The target is a putative ester cyclase from Roseococcus: MQETQRNMALIRKVYEVGFTAGDIDIMDEVFAENYVCRFPGLPPIIGFAACKAAIGGFLTAFPARYTVEHLLGDGDRVVCRWSAVGSHEGPFTDLTDPSRTYAATHRPVTFSATDIYRFENGKVAEEWNSIDECGLLFQIGALVRPD

The starting design is a 68-residue minibinder: RRRDDDDDDDERLFAAFLRWLAAIFKNNGMSKDDFKKAADEQLKYAEDNGVSDDVIDSYLELADELLK

Computed backbone of the complex, before any changes:
Amino acid sequence: MQETQRNMALIRKVYEVGFTAGDIDIMDEVFAENYVCRFPGLPPIIGFAACKAAIGGFLTAFPARYTVEHLLGDGDRVVCRWSAVGSHEGPFTDLTDPSRTYAATHRPVTFSATDIYRFENGKVAEEWNSIDECGLLFQIGALVRPD
Amino acid sequence: RRRDDDDDDDERLFAAFLRWLAAIFKNNGMSKDDFKKAADEQLKYAEDNGVSDDVIDSYLELADELLK
């Protein structure tokens, strides 16, 4: 119970203090060296260095203000629903087609995710990430509605 | 260790991931040493999860190419 509450507080701090300020170094105190981030239908991103690079690239592409809307904890799991309001200010590379990097469009963006974090020894060891990348691609004009 | 339909899927997915990782490191101005470290961590994951030697060899060749 007390450890779960501490884990929840760490996740809130990551988004509302760290990522909101563009401070990727918050990850050094919250995420483990063996951190794995999983996405639907894709191979996971393995290890702290790769995950930090991926998240750092995303924060550079989409500087935003993050708000934690729902935060739930049970045992070593934290579930976080967050939303963000920002703009497209840096290159964004699509994981599903890495040949495509979208230069800054300066368009406003809103995005959200519901993520699950598994803690181990006081740090995030595993994450299931549900970010709506398709919605971001529509907002920056990289995808167009079919007729 | 054997080549089959899972090997073809593995090769495609790991190659896409490695190309994506290289793009992210390049766009963020991160060093080739940092990319190599991240690629080595992904390789260890592949080995630990029974990915075939042929897929691992393809991964290493692609990683060397992307480091150029």
């Amino acid at each position: 119970m007390q450890e779960t509450q501490r884990n929840m507080a760490l996740i809130r701090k990551v988004y509302e203090v760290g990522f909101t300020a563009g401070d990727i170094d918050i990850m050094d105190e919250v995420f483990a060296e063996n951190y794995v981030c999983r996405f639907p239908g894709l191979p996971p991103i393995i290890g702290f260095a790769a995950c930090k690079a991926a998240i750092g690239g995303f924060l550079t592409a989409f500087p935003a203000r993050y708000t934690v809307e729902h935060l739930l904890g049970d045992g070593d799991r934290v579930v976080c629903r967050w939303s963000a309001v920002g703009s497209h200010e840096g290159p964004f590379t699509d994981l599903t087609d890495p040949s495509r990097t979208y230069a800054a469009t300066h368009r406003p963006v809103t995005f959200s995710a519901t993520d699950i974090y598994r803690f181990e020894n006081g740090k995030v060891a595993e994450e299931w990430n549900s970010i709506d990348e398709c919605g971001l691609l529509f907002q920056i004009g990289a995808l167009v509605r079919p007729d | 260790r054997r080549r089959d339909d899972d090997d073809d899927d593995d090769e495609r997915l790991f190659a896409a991931f490695l190309r994506w990782l290289a793009a992210i490191f390049k766009n963020n101005g991160m060093s080739k040493d940092d990319f190599k470290k991240a690629a080595d961590e992904q390789l260890k994951y592949a080995e630990d999860n029974g990915v075939s030697d042929d897929v691992i060899d393809s991964y290493l060749e692609l990683a060397d190419e992307l480091l150029k």

The site is largely nonpolar and has three parts: a target loop carrying P43, P44, I45 and I46, a helix presenting the small residues A50, A53 and A54, and a second loop carrying P91, T93, L95 and P98. The binder's first helix lies across all three, with its W20 touching each. Its second helix brings Q42 and Y45 against the first loop.

All structures and binding effects here are computed rather than measured, and may be mistaken. Each candidate is made from, and compared with, the best design so far, called the reference.

## Candidate 1: E41Q+Y45W

E41Q+Y45W may leave the binder about as potent as the reference. Both swaps lie in the second helix. Q41 rests on target I46, which E41 only brushed, while W45 covers target P44 and I46 as tyrosine did. The larger ring finds no new partner, and neither swap is kept.

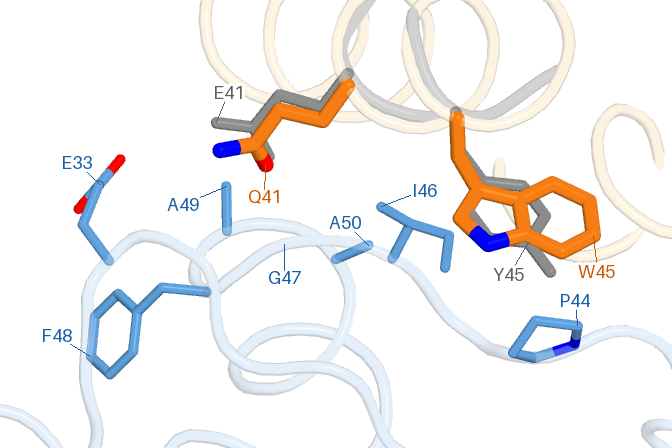
E41Q+Y45W beside target P44, I46 and G47, with old side chains gray, new ones orange and target residues blue. Each close-up shows one of several predicted models, with close polar atoms joined by dashes; only those that persist from model to model count as bonds in the text.

## Candidate 2: L21K

Under L21K, the interface is predicted to become weaker. L21, in the first helix, lightly touches target A50, and the lysine variant cannot be placed reliably. A charge may be unwelcome so near a nonpolar surface. Leucine stays.

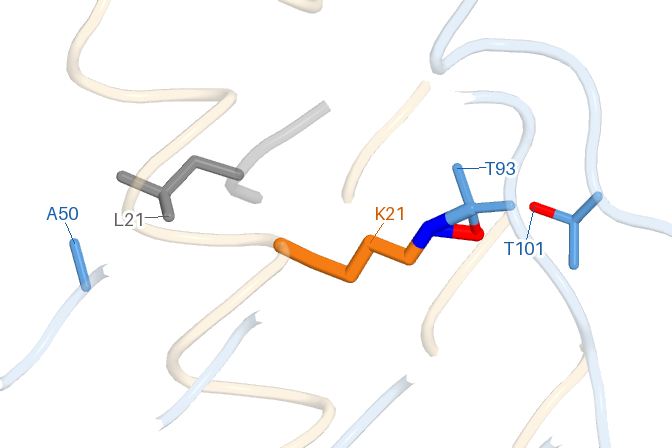
L21K with target A50, T93 and T101.

## Candidate 3: L21R

When you put L21R into the binder, predicted affinity falls. Again no dependable bound structure emerges, and the swap is dropped. Both long, positive side chains do worse than leucine, suggesting that this position suits a nonpolar residue despite its marginal contact.

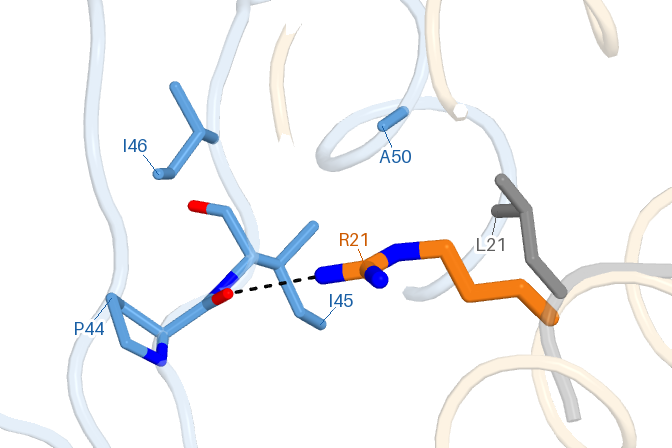
L21R with target P44, I45, I46 and A50.

## Candidate 4: N27D

With N27D present, the binder's hold is expected to stay about the same. N27, late in the first helix, rests on target P91, whereas aspartate merely grazes target T93. The proline contact appears to contribute little, and the reference stands.

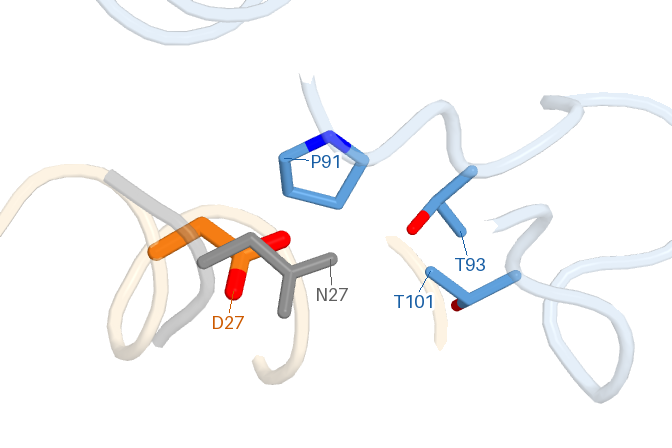
N27D beside target P91, T93 and T101.

## Candidate 5: N28M

Computed affinity following N28M turns out higher. At the end of the first helix, asparagine hardly reached target A53 and G57, but methionine lies against target G56 and G57. Glycines leave the helix backbone exposed, and a flexible nonpolar chain plausibly covers it well. This candidate becomes the reference.

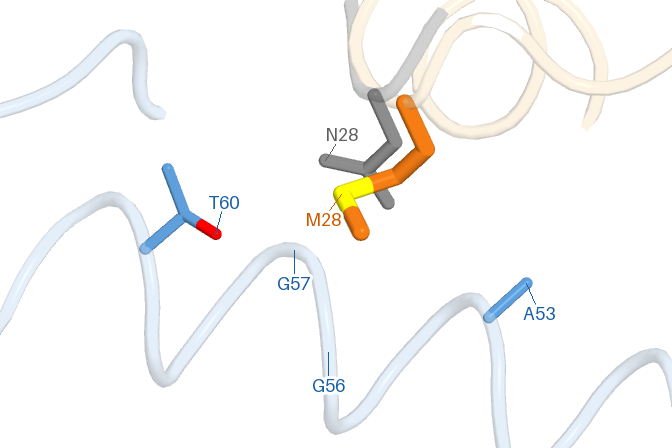
N28M beside target A53, G56, G57 and T60.

## Candidate 6: L13I+F17D

L13I+F17D may render the binder far less potent. In the reference, these first-helix residues lie on target P43 and I45, respectively; the variant has no reliable placement. A carboxylate facing isoleucine is a likely cost, although the two swaps are not separated. Both are dropped.

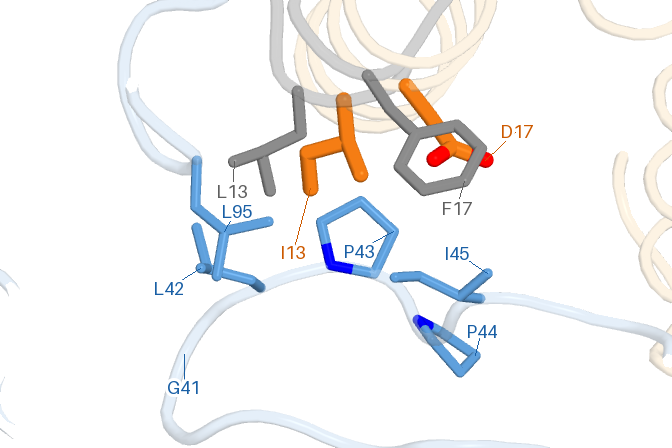
L13I+F17D with target P43, P44, I45 and L95.

## Candidate 7: A38I+Y45F

Under A38I+Y45F, the modelled interface becomes much weaker. In the second helix, A38 sits just within reach of target A50, and Y45 covers target P44 and I46. Isoleucine might crowd the interface, or the tyrosine hydroxyl might be missed, but there is no trustworthy complex to inspect. The reference stands.

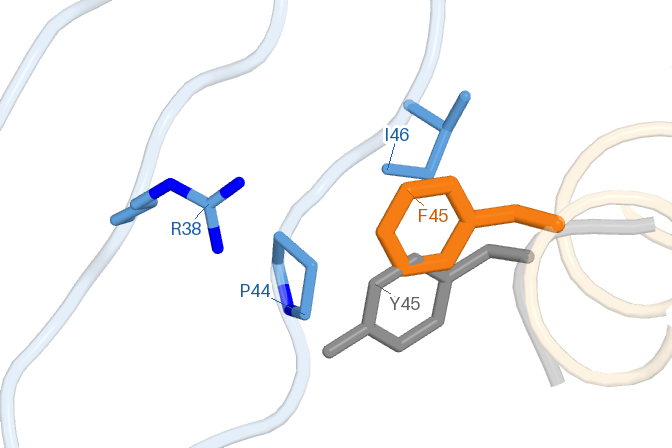
Y45F with target R38, P44 and I46.

## Candidate 8: F17H+M28I+Y45F

When you put F17H+M28I+Y45F into the binder, affinity is predicted to fall. H17 retains target I45, adds P43 and hydrogen-bonds to the P44 backbone. I28 leaves the target glycines for A53, F45 keeps the tyrosine's packing, and binder N27 gains a hydrogen bond to target T93.

New hydrogen bonds need not help, since polar groups must first give up water. That cost or the uncovered glycines could explain the decline. None of these swaps is kept.

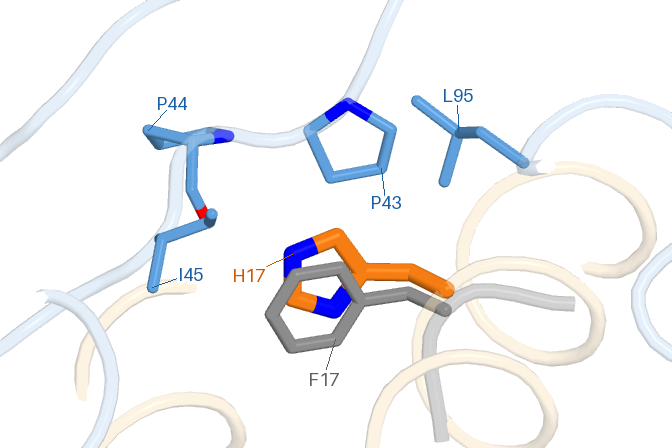
F17H beside target P43, P44, I45 and L95.

## Candidate 9: R19W+W20V

With R19W+W20V present, the binder's hold is expected to loosen sharply. In the reference, R19 leans on target P98, while W20 touches target I45, A54, T93, L95 and P98 and hydrogen-bonds to the T93 backbone. The variant cannot be positioned with confidence and is dropped. Valine is probably too small for this space, though R19W may contribute.

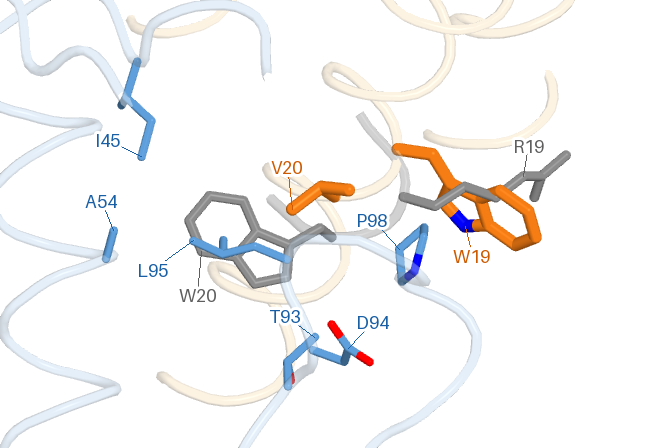
R19W+W20V with target I45, A54, T93, L95 and P98.

## Candidate 10: F14Y+W20F+N27Q

Predicted affinity following F14Y+W20F+N27Q turns out higher. Along the first helix, Y14 stays on target P43, and Q27 makes only glancing contacts. F20 keeps target A54, T93, L95 and P98 but gives up I45 and the hydrogen bond. Binder M28 also loses its packing on target G57.

These contacts do not explain the gain, but they suggest that position 20 can do without tryptophan's hydrogen bond. All three swaps enter the reference.

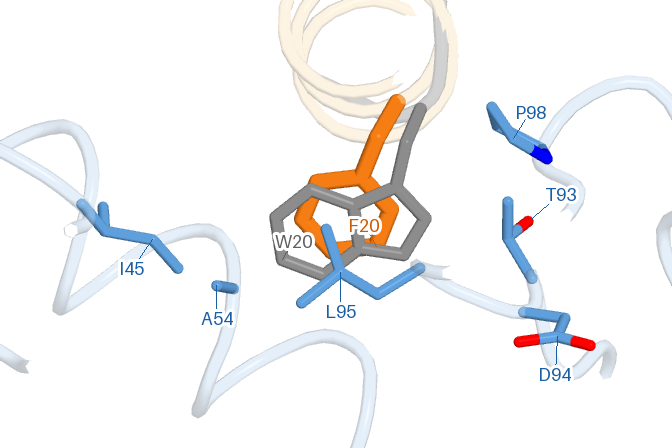
W20F among target I45, A54, T93, L95 and P98.

## Candidate 11: E61K

E61K may leave the binder about equally potent. Position 61 lies in the third helix, where neither side chain makes lasting contact with the target, which probably explains why reversing the charge matters so little. Glutamate stays.

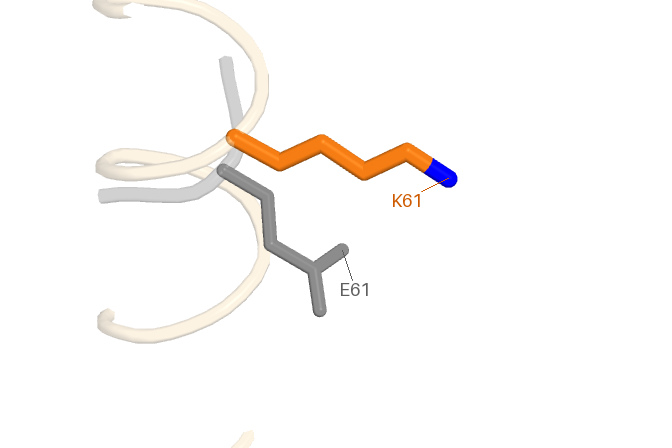
E61K, with no target residue near enough to show.

## Candidate 12: Y45F

Under Y45F alone, the interface is predicted to become neither stronger nor weaker. Phenylalanine loses the hydrogen bond that Y45 makes to target R38 in this reference, but still covers target P44 and I46. The ring seems to matter more than the hydroxyl, which points to A38I as the likelier problem in candidate 7. Tyrosine stays.

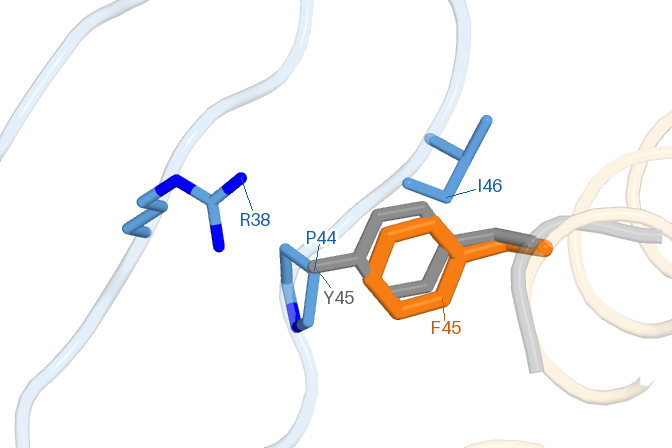
Y45F beside target R38, P44 and I46.

## Candidate 13: A16N

When you put A16N into the binder, computed affinity rises. Alanine, in the first helix, simply rested on target P98. Asparagine keeps that contact and adds a hydrogen bond to the backbone of target T96. Loops often leave backbone groups available, and a short amide seems well placed to use this one. A16N joins the reference.

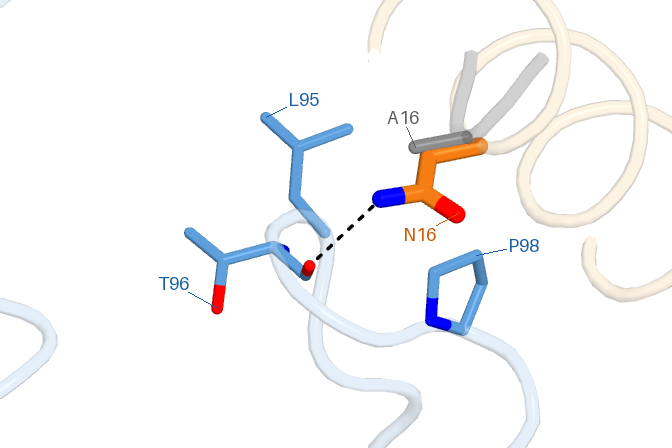
A16N beside target L95, T96 and P98.

## Candidate 14: Y14V+M30L

With Y14V+M30L present, the binder's hold is predicted to loosen. V14 no longer reaches target P43. In the loop after the first helix, M30 lay against target A49, whereas L30 only skims target A53. Binder M28 also loses its contact with that alanine. Although binder Q42 gains packing and a backbone hydrogen bond at target I46, the losses apparently weigh more. Neither swap can be blamed alone, and both are dropped.

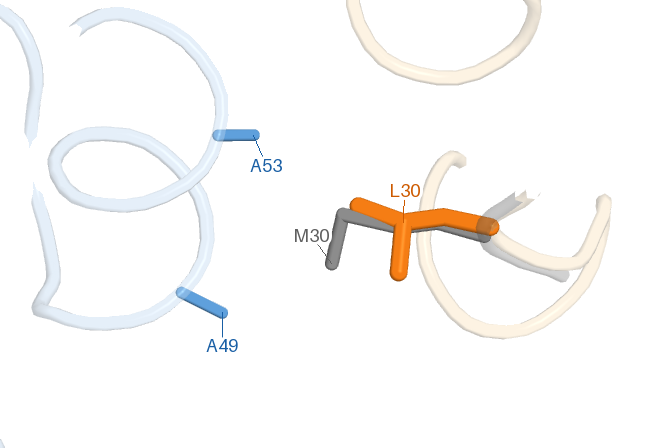
M30L beside target A49 and A53.

## Candidate 15: E41L

Modelled affinity following E41L turns out essentially unchanged. Leucine settles on target I46, where glutamate only brushed I46 and G47. As with glutamine in candidate 1, closer contact here brings no evident benefit, and E41 stays.

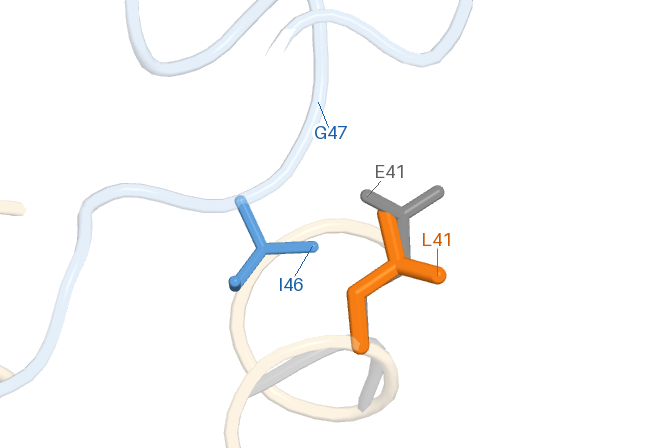
E41L beside target I46 and G47.

## Candidate 16: E41H

E41H may render the binder far less potent. Histidine also sits more closely on target I46 than glutamate does, while binder F17 and Q42 gain packing on target P43 and I46, respectively. The contacts do not explain the drop, nor does loss of the negative charge, which leucine also removes. The swap is discarded.

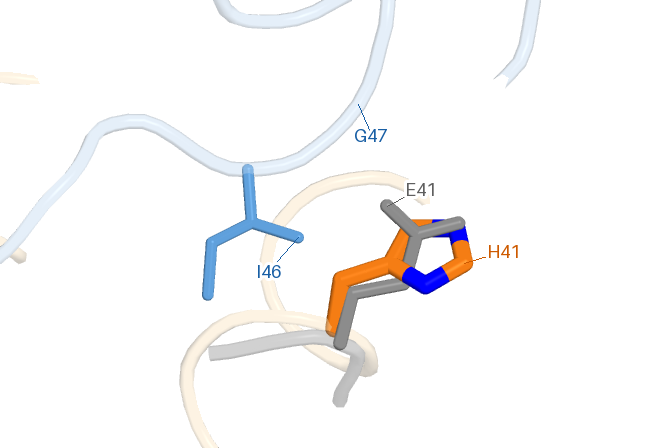
E41H beside target I46 and G47.

## Candidate 17: I24V

Under I24V, the interface is expected to remain about as strong. This first-helix isoleucine rests on target A53, and valine touches both A53 and A54. Either branched nonpolar side chain seems to suit the alanine surface. The reference keeps I24.

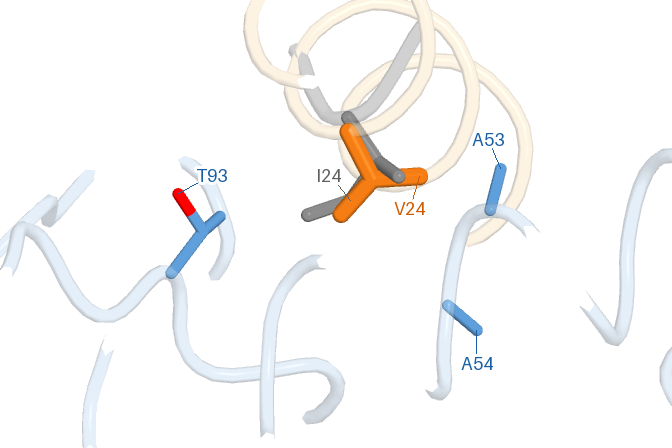
I24V beside target A53, A54 and T93.

## Candidate 18: A38D

When you put A38D into the binder, predicted affinity falls steeply. Aspartate presses against target A50, which alanine scarcely touched, and a methyl group cannot repay a carboxylate for lost water. Together with candidate 7, this suggests that position 38 has little room for anything larger. Alanine stays.

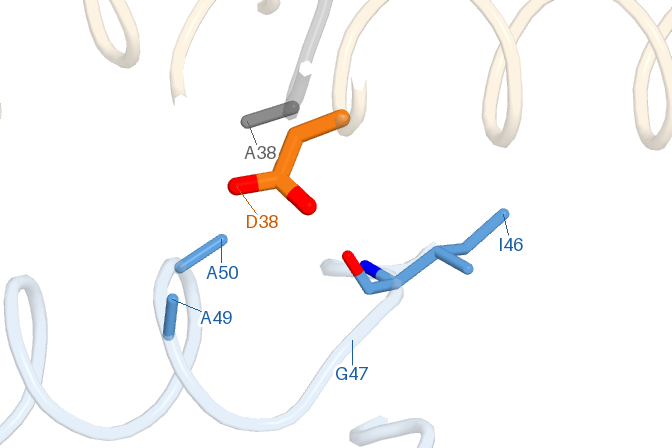
A38D beside target I46, G47, A49 and A50.

## Candidate 19: F17L+A23K

Provided F17L+A23K is present, the binder's hold is predicted to tighten. In the first helix, A23 only grazed target T93, but K23 hydrogen-bonds to target T101 and the P98 backbone. L17 touches the first target loop more lightly than phenylalanine did. Meanwhile, binder Q42 moves its backbone hydrogen bond from target P44 to I46 and packs there, and binder Y45 bonds to target R38.

Lysine's reach offers a plausible explanation, but the smaller residue at 17 may also let the second helix settle differently. Both swaps are kept.

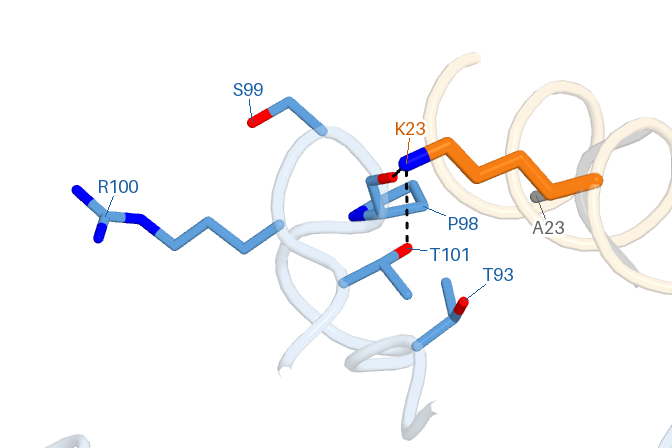
A23K beside target T93, P98, S99, R100 and T101.

## The resulting design

The best design is candidate 19, which carries F14Y+A16N+F17L+W20F+A23K+N27Q+N28M. It is predicted to bind far better than the start, with a confidently modelled interface.

Its sequence is: RRRDDDDDDDERLYANLLRFLAKIFKQMGMSKDDFKKAADEQLKYAEDNGVSDDVIDSYLELADELLK

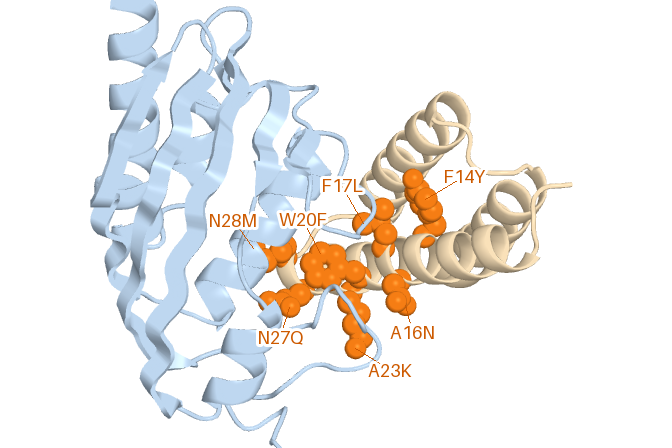
The final complex, with the target pale blue, the binder pale orange and side chains that differ from the start as orange spheres.

Against this target, the predictions favor a nonpolar core centered on an aromatic residue at binder position 20, where phenylalanine suffices to bridge target A54 and the second loop. Binder L21, I24 and F25 cover target A50 and A53, with valine also tolerated at 24, and methionine at 28 extends the cover to target G56. On the first target loop, binder L13 and Y14 meet P43, while an aromatic ring at binder position 45 covers P44 and I46.

Around this core, the predictions favor polar side chains that reach loop backbone. Binder N16 bonds to target T96, K23 to target P98 and Q42 to target I46, although only the benefit of N16 is shown in isolation. Binder R19 adds packing against target P98.

The predictions disfavor positive charge at binder position 21, aspartate and probably bulk at 38, and histidine at 41. On the less certain evidence of combined swaps, they also argue against polar residues at 17 and against shrinking the rings at 14 or 20 to valine.